# Reading an antibody interface with a fly Dscam-like protein

The starting design is an antibody Fv, a pair of heavy and light variable domains, set against a strand-rich face of the Down syndrome cell adhesion molecule-like protein 1 homolog from Schizophora.

Target: MPRELRCKAKNKAASSEYSAALIVNVPPKITPFDFGDTPTNVEDSVSVMCLIANGDLPIDIEWFFNDYGISSYSGINVVKGGKRNSVLSIDSVQARHAGKYSCRAKNHAAAVNYTTELIVNGTPTS

Starting design: VH: EVQLVESGGSVVQPGRALRLSCAASGITISGFDMYWVRQAPGKGLEWLGYIWSSSSTKYYADSVKGRFTISRDNSKNTLYLQMNSLRIEDTAVYYCAKEIPISVSLFYAMDVWGQGTTVTVSS VL: QSVLTQPRSVSGSPGQSVTISCTGTSSVISSSTGFSWYQQHPGKAPKFMIYDNSKRPSGVPDRFSGSKSGNTASLIISGLQAEDEADYYCSSWSGTQGLVFGGGTQLTVL

Predicted complex (target, then binder):
């Protein structure tokens, strides 16, 4: 028998219980998201979801605004909807909310992120 | 200034247990993943495990799994390494380290290291 | 088994440039995980030098640079100085083995 095949069979049979923490081999995969095709008007409400389409649990999900952690930024709310999603909401968009929003997902295998931009208009005619 | 200071290293016999501490100042460790790394005399760096900032999630290297336990006490801003069933090959300088802030890296990098504490296991 | 291979030693003269290589295998090293580099002087703790393949933390001189091509990371040190004489370790993440360090490269400045 090939040495490689024998090693794989032994590892699967002998160590499945004791190596559960090391079976995290699938990195997180973030489903692309955006705030829509058109700029957002001041006082509109927006919401985006960071959905982790694939990846072994546990997964840590965090949001960033212009590369800084979001936890204390006024008017932005974050809610976890389960083990694989996090929803970022802005109930009343202001000019200060324009910028880059990044979702970071990590597990034992890897960390990944996805970034989109919120563009905020004052209405030029309204 | 961010500092990590390890303590608790000593000379012990094989089979004994030892607890190392890593006291942090200038940061709150609850905001960061924290790492333990060791270096045997004349050898390279060996990762031992880490603990996630967001939970009690922990992972260990195969060489220490089942014998070593990582924990932290956020009220004391201190990371711990409990080492049981010590072996001669566990002789090393033990370092704690802090993950780089998330906003500047993917993760799995350590920007601040302690000075190390020496554990000698001999009969 | 080390999954990151570094040369045991490199040398250079003051003012010259050296490159330290670090080669992993694609079967173990995640392509989404960057390489980091640490400098260690004798009797001292490792010092963080490069992260995410090429980024320099504050306080690291710009004569230290990093790059990555495929599964090979490189630490480039230009304008060598006597204090650069140290051991250098690369690291990266393996989802099966955790954080992996290379075996270390001893830099001698002649």
């Amino acid at each position: 028998m090939p040495r490689e095949l024998r090693c794989k069979a032994k590892n699967k049979a002998a160590s499945s219980e004791y190596s559960a923490a090391l079976i995290v081999n699938v990195p997180p995969k973030i489903t692309p998201f955006d705030f829509g095709d058109t700029p957002t008007n001041v006082e509109d409400s927006v919401s985006v979801m960071c959905l982790i389409a694939n990846g072994d649990l546990p997964i840590d999900i965090e949001w960033f605004f212009n590369d800084y952690g979001i936890s204390s930024y006024s008017g932005i709310n974050v809610v976890k909807g389960g083990k694989r999603n996090s929803v970022l909401s802005i109930d009343s968009v202001q000019a200060r909310h324009a910028g880059k929003y990044s979702c970071r997902a990590k597990n034992h295998a890897a960390a990944v992120n996805y970034t989109t931009e919120l563009i905020v208009n004052g209405t030029p005619t309204s | 200034e961010v500092q990590l200071v390890e303590s608790g290293g000593s000379v012990v016999q094989p089979g004994r247990a030892l607890r190392l501490s890593c006291a942090a100042s200038g940061i709150t460790i609850s905001g960061f993943d924290m790492y333990w790394v060791r270096q045997a005399p004349g050898k390279g760096l060996e990762w031992l495990g880490y603990i996630w900032s967001s939970s009690s999630t922990k992972y260990y290297a195969d060489s220490v799994k089942g014998r070593f336990t990582i924990s932290r006490d956020n009220s004391k801003n201190t990371l711990y390494l409990q080492m049981n069933s010590l072996r001669i090959e566990d002789t090393a300088v033990y370092y704690c380290a802090k993950e780089i802030p998330i906003s500047v890296s993917l993760f799995y990098a350590m920007d601040v290291w302690g000075q190390g504490t020496t554990v000698t296991v001999s009969s | 088994q080390s999954v990151l291979t570094q040369p045991r030693s490199v040398s250079g003269s003051p003012g010259q440039s050296v490159t330290i290589s670090c080669t992993g295998t694609s079967s173990v090293i995640s392509s989404s995980t960057g390489f980091s580099w640490y400098q260690q002087h004798p009797g001292k703790a490792p010092k963080f030098m490069i992260y995410d393949n090429s980024k320099r933390p504050s306080g690291v001189p710009d004569r230290f640079s990093g790059s990555k091509s495929g599964n090979t990371a490189s630490l480039i040190i230009s304008g060598l100085q006597a204090e650069d004489e140290a051991d250098y370790y690369c690291s990266s993440w393996s989802g099966t083995q955790g954080l992996v360090f290379g075996g270390g490269t001893q830099l001698t400045v002649l």

Residues are numbered sequentially along each chain, without an antibody numbering scheme. All structures and effects come from computed models and their scoring, not from experiment.

Heavy Y50, heavy Y59 and light W93 gather around H108 in a target loop. Heavy D33 forms a salt bridge with target K106, and heavy W52 and S54 meet target D60. CDR-H3 stretches across the strands from target F64 to A111. Each mutant is compared with the parent, the best design up to that point.

## 1. What do heavy L106V and Y108V do?

Both sit in CDR-H3. The backbone of heavy L106 hydrogen-bonds to target R104, and heavy Y108 bonds to the backbone of target N107. The mutant is inferior by the score. It has no reliable pose, but valine cannot supply tyrosine's hydroxyl, which may matter.

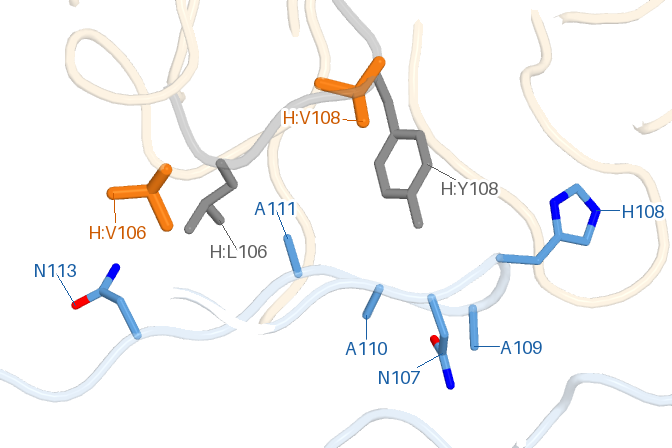
Heavy L106V and Y108V on the parent's pose near target N107 and A111, with old side chains gray, new ones orange and target residues blue. These views use one predicted model apiece and draw its polar contacts as dashes; the discussion ignores those that don't recur across predictions.

## 2. How do heavy Y59N and light S32L fare?

Heavy Y59 in CDR-H2 rests against target H108, while light S32 in CDR-L1 grazes target A110 and A111. The pair is computed to be unfavorable, and its placement is uncertain. Asparagine may offer the histidine too little surface, or leucine may crowd the alanines.

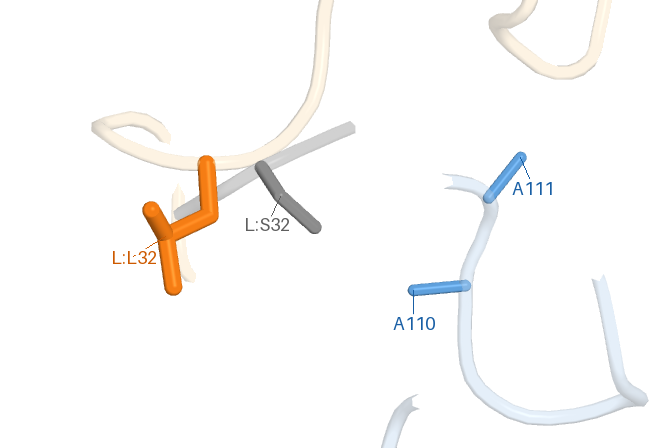
Light S32L on the parent's pose, beside target A110 and A111.

## 3. What follows from heavy I102S and A109P?

In CDR-H3, heavy I102 leans on target F64, and heavy A109 has no steady contact. By the score, this mutant is inferior. No dependable pose emerges. Serine removes hydrophobic surface and proline restricts the backbone, so either could disturb the loop.

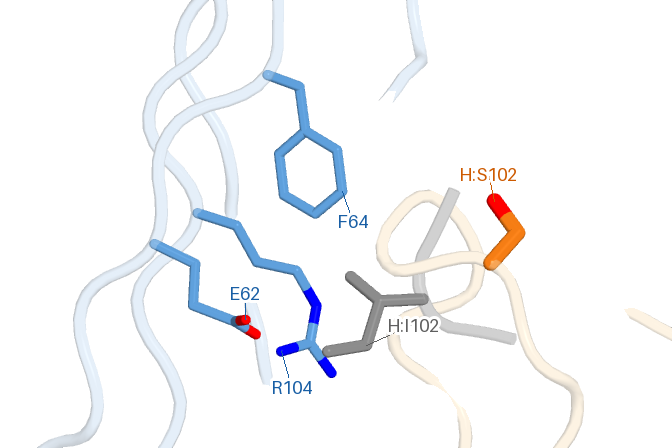
Heavy I102S on the parent's pose, near target E62, F64 and R104.

## 4. What about light W93F and T96V?

In CDR-L3, light W93 lies against target H108 and hydrogen-bonds to its backbone, while light T96 brushes target L22. The replacements are computed to be unfavorable, with no trustworthy pose. Each removes a hydrogen-bonding group, though their effects cannot be separated.

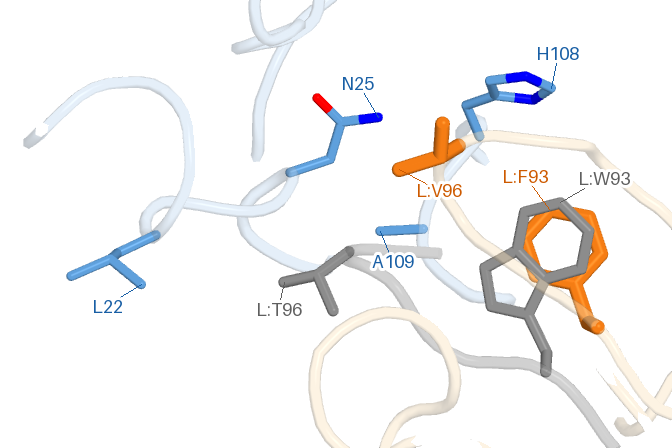
Light W93F and T96V with target L22, N25, H108 and A109.

## 5. What happens with heavy I29V and S54R?

Heavy I29 in CDR-H1 makes no lasting contact, and heavy S54 in CDR-H2 hydrogen-bonds to target D60. The mutant is superior by the score and becomes the parent, carrying both replacements forward.

Heavy R54 now forms a salt bridge with target E62, while heavy V29 stays off the target. A long, positive side chain plausibly suits this acidic strand, although the arginine is not tested alone.

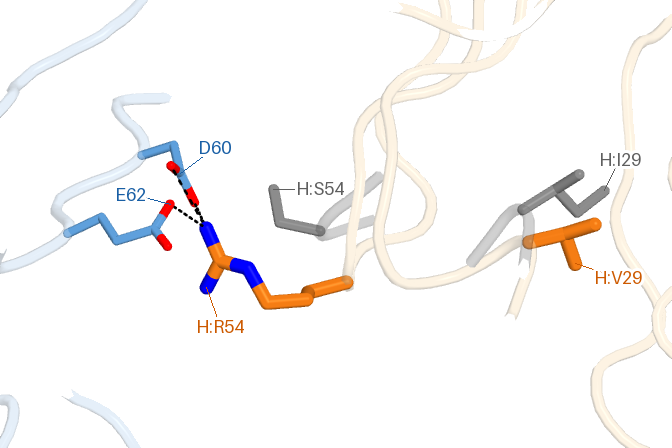
Heavy S54R and I29V with target D60 and E62.

## 6. Where do heavy W52N and V104R lead?

Heavy W52 covers target P58, D60, K106 and N107. Heavy V104 in CDR-H3 nestles among target F64, D67, S102 and N113. The change is computed to be unfavorable.

The antibody adopts a different pose, where heavy N52 hydrogen-bonds to target D60 and heavy R104 finds no steady partner. One hydrogen bond probably cannot repay the loss of both packing patches.

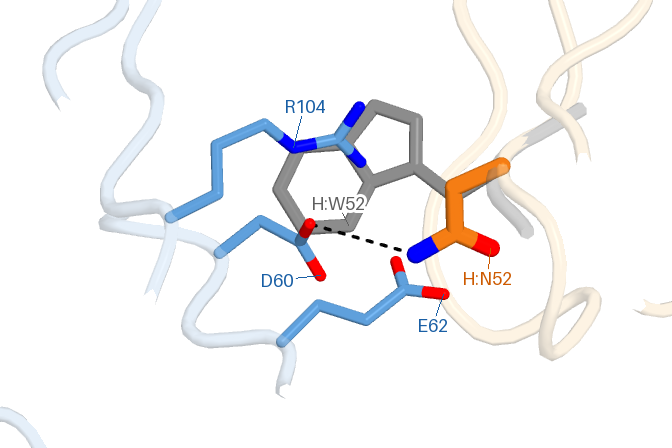
Heavy W52N near target D60, E62 and R104, with the parent laid onto the mutant's pose.

## 7. What do heavy Y50H and light S32R bring?

Heavy Y50 in CDR-H2 touches and hydrogen-bonds to target H108, whereas light S32 has no steady contact in this parent. The mutant is about level by the score, so the parent stays. Neither new residue engages the target, suggesting that the tyrosine's bond is dispensable here.

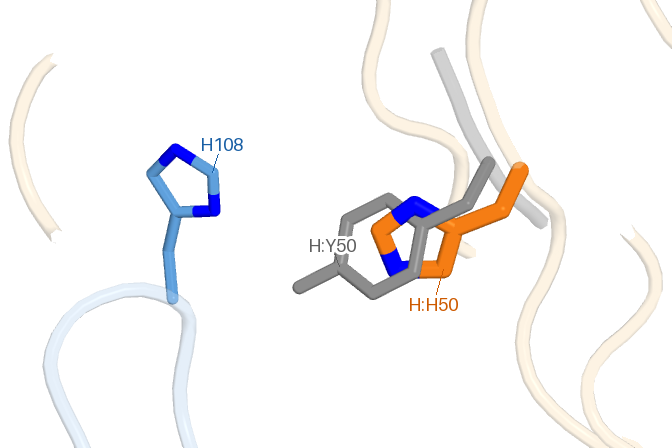
Heavy Y50H beside target H108.

## 8. How do heavy R54M and light W93T compare?

Heavy R54 pairs with target E62, and light W93 holds target H108. This mutant is far inferior by the score and cannot be placed with confidence. Methionine has length but no charge, and threonine has no ring, so two separate contacts are probably weakened at once.

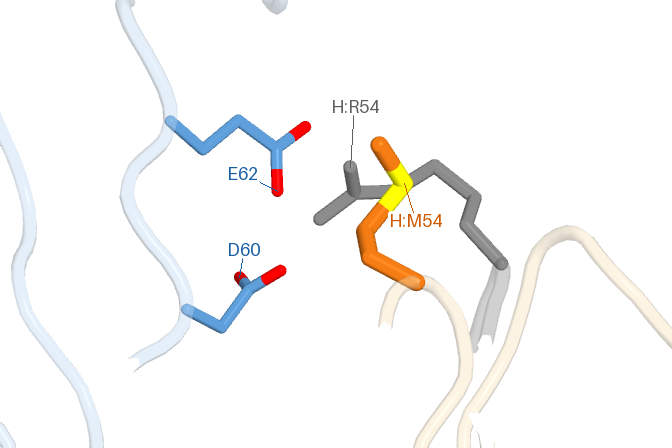
Heavy R54M on the parent's pose, near target D60 and E62.

## 9. What comes of heavy L106T and Y108L?

In this parent, heavy L106 lies on target K106 and A111, and heavy Y108 only skims target N107, A110 and A111. The computed effect is unfavorable, and the pose is unresolved. As in mutant 1, both side chains shrink, perhaps leaving CDR-H3 poorly fitted.

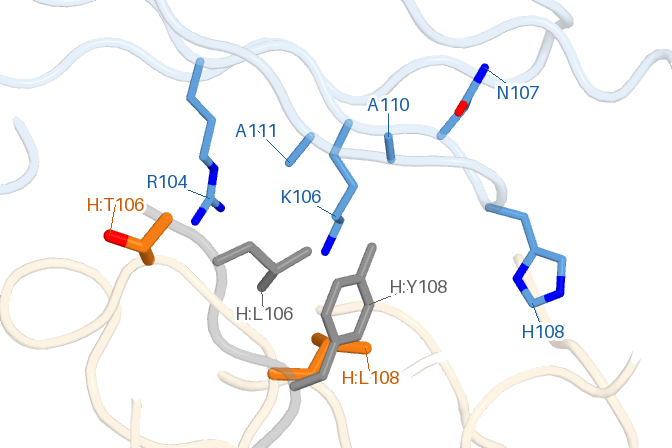
Heavy L106T and Y108L on the parent's pose, near target K106, N107 and A111.

## 10. What is the effect of heavy W52L and Y108W?

Heavy W52 spans target P58, D60, K106 and N107, while heavy Y108 sits lightly by target N107, A110 and A111. The pair is computed to be strongly unfavorable, without a credible pose. Leucine may cover too little of its patch, and the new tryptophan may be too bulky.

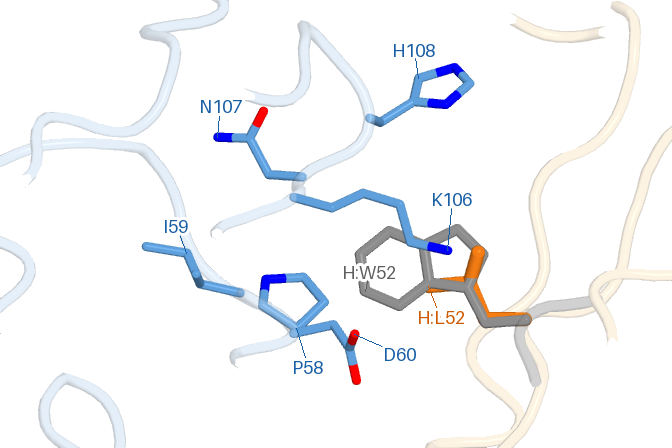
Heavy W52L on the parent's pose, near target P58, D60, K106 and N107.

## 11. What happens with heavy P101R and light W93G?

Heavy P101 in CDR-H3 has no steady contact, and light W93 grips target H108. The computed effect is roughly neutral, and neither replacement is kept.

The pose shifts. Heavy R101 forms a salt bridge with target E62 and lies on target F64, while light G93 touches nothing steadily. Heavy F107 gains packing on target K106, H108 and A110, but heavy I102, S103 and L106 lose contacts. Gains and losses may simply cancel.

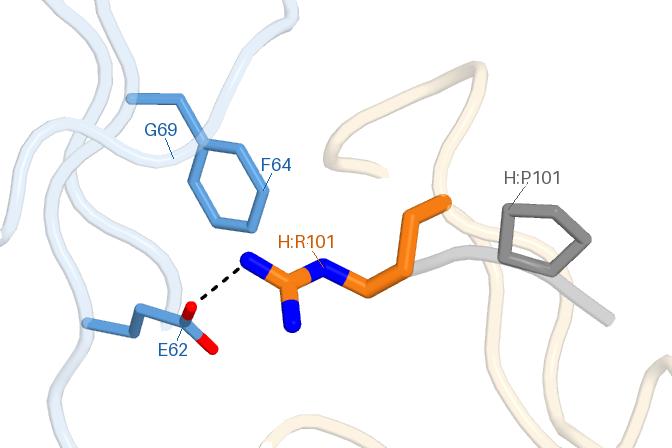
Heavy P101R with target E62, F64 and G69.

## 12. How do heavy Y59P and S103D fare?

Heavy Y59 flanks target H108, and the backbone of heavy S103 in CDR-H3 hydrogen-bonds to target R104. The score marks this mutant as much inferior, and no firm pose is found. Proline could distort the CDR-H2 strand, while aspartate may bring negative charge too near the target's acidic residues.

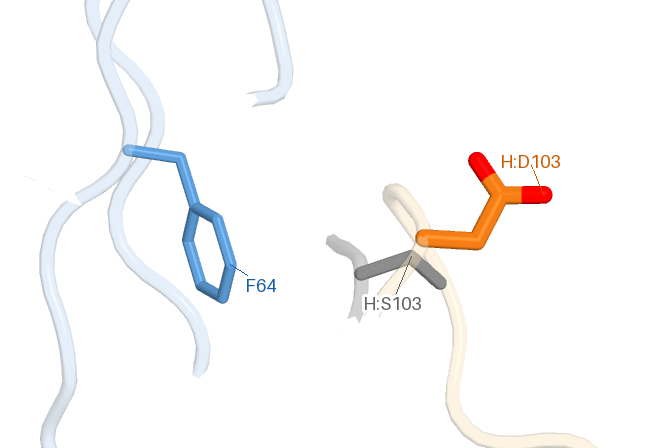
Heavy S103D on the parent's pose, near target F64.

## 13. What about heavy Y108W and light G95L?

Heavy Y108 grazes target N107, A110 and A111, and light G95 in CDR-L3 brushes target N25, H108 and A109. Together the replacements are computed to be highly unfavorable. The pose is unreliable, but both add bulk beside the same target loop, where room may be scarce.

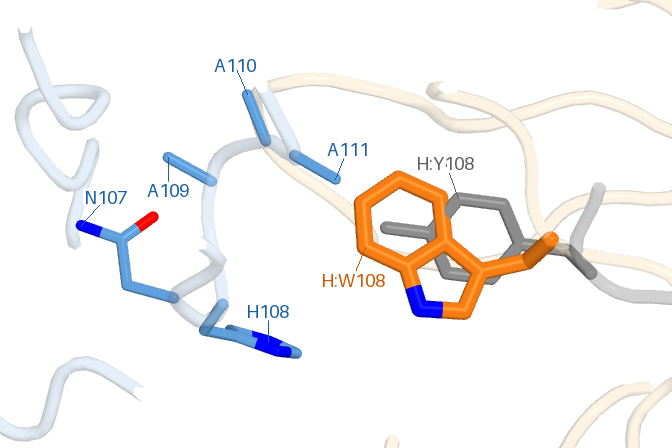
Heavy Y108W with target N107, H108, A109, A110 and A111.

## 14. What follows from heavy Y50G and I102L?

Heavy Y50 bonds to target H108, and heavy I102 rests on target E62 and F64. The mutant is markedly inferior by the score, with no settled pose. Since histidine is tolerated at heavy position 50, glycine may remove needed structural support, though leucine's different branching could also contribute.

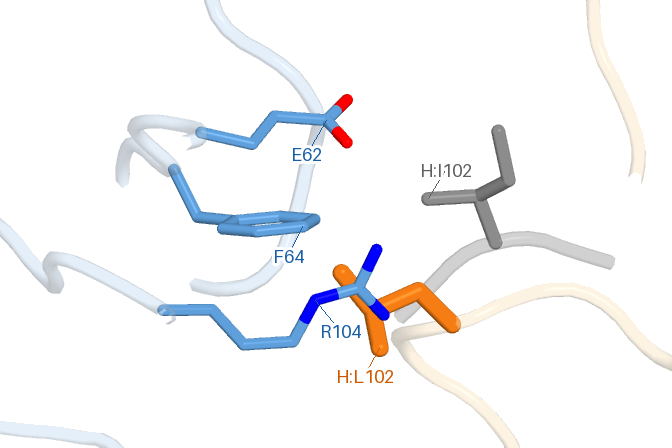
Heavy I102L on the parent's pose, near target E62, F64 and R104.

## 15. What do heavy F32Y and P101R do?

Neither heavy F32 in CDR-H1 nor heavy P101 touches the target steadily. The pair is computed to be strongly favorable, and both replacements pass into the new parent.

Heavy R101 forms a salt bridge with target E62, and heavy R54 now also packs against that glutamate. This apparently outweighs the like charge of nearby target R104 and the lost contacts of heavy I102 and S103. Mutant 11 has the same arginine without light W93, which may explain its lack of gain. Heavy Y32 makes no steady contact but could help indirectly.

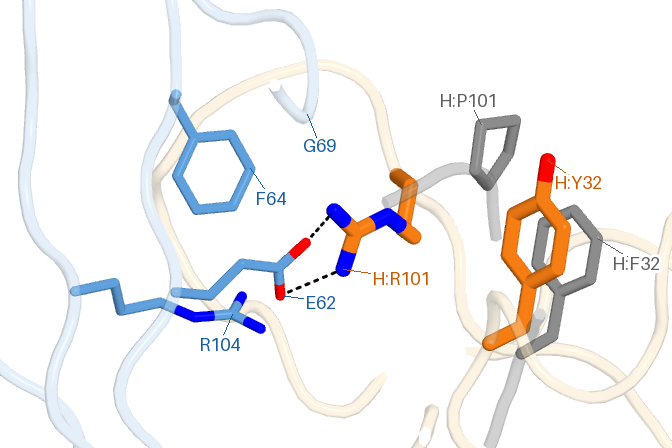
Heavy P101R and F32Y with target E62, F64, G69 and R104.

## 16. Where do heavy W52L and R54Q lead?

Heavy W52 now covers target P58, I59, D60, K106 and N107, and heavy R54 forms salt bridges with target D60 and E62. By the score, the mutant is far inferior.

Heavy L52 reaches only target D60 and K106. Heavy Q54 touches both acids and makes a backbone hydrogen bond with target D60, but has no charge. Heavy S55 gains bonds to target D60, while heavy D33 comes close to that like charge. Reduced packing and poorer charge pairing probably share the blame.

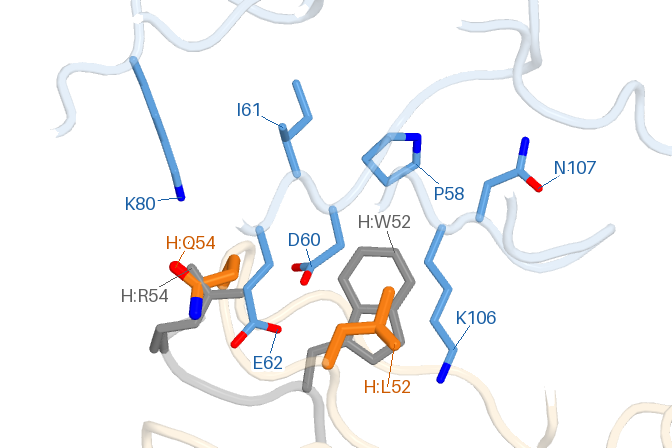
Heavy W52L and R54Q with target P58, D60, E62, K106 and N107.

## 17. What comes of heavy R54S and V104P?

Heavy R54 bridges target D60 and E62, and heavy V104 sits against target F64, S102 and N113. The combination is computed to be unfavorable.

Heavy S54 makes only a hydrogen bond to target D60. Heavy P104 keeps the valine's partners and adds target D67, so the missing salt bridges are the likelier cause.

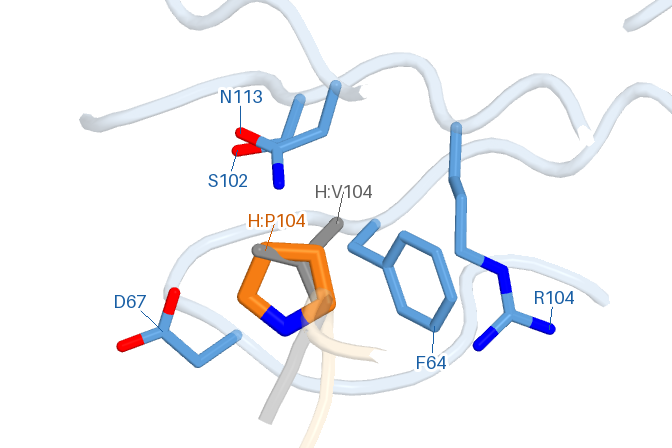
Heavy R54S and V104P with target F64, D67, S102, R104 and N113.

## What does this target want from a binder?

The best design is mutant 15, carrying heavy I29V, F32Y, S54R and P101R. It is far superior to the start by the score, and its interface is predicted with confidence.

Final design: VH: EVQLVESGGSVVQPGRALRLSCAASGITVSGYDMYWVRQAPGKGLEWLGYIWSRSSTKYYADSVKGRFTISRDNSKNTLYLQMNSLRIEDTAVYYCAKEIRISVSLFYAMDVWGQGTTVTVSS VL: QSVLTQPRSVSGSPGQSVTISCTGTSSVISSSTGFSWYQQHPGKAPKFMIYDNSKRPSGVPDRFSGSKSGNTASLIISGLQAEDEADYYCSSWSGTQGLVFGGGTQLTVL

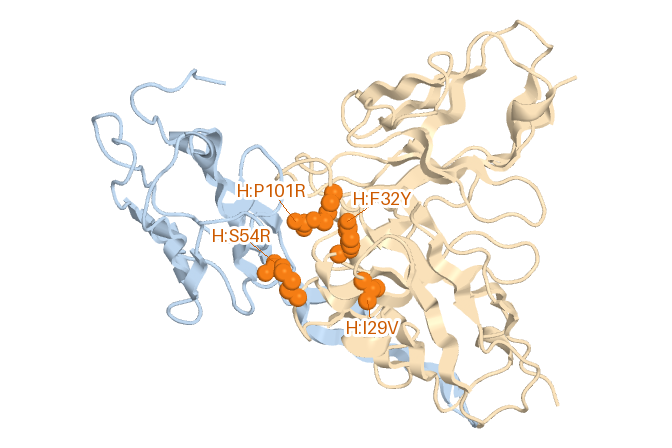
The final complex, with the target pale blue, the binder pale orange and side chains that differ from the start as orange spheres.

The predictions favor positive charge facing target D60 and E62, supplied by arginines at heavy 54 and 101, and an acid at heavy 33 opposite target K106. They favor a broad tryptophan at heavy 52 and aromatic rings at heavy 59 and light 93 around target H108. Moderate hydrophobic side chains at heavy 104 and 106 cover target F64 and A111, and light T96 rests on target L22.

The models argue against removing the charge at heavy 54, shrinking heavy W52, shrinking heavy L106 and Y108 together, or adding bulk at heavy 108. Because every mutant carries two replacements, these preferences for individual positions remain inferences.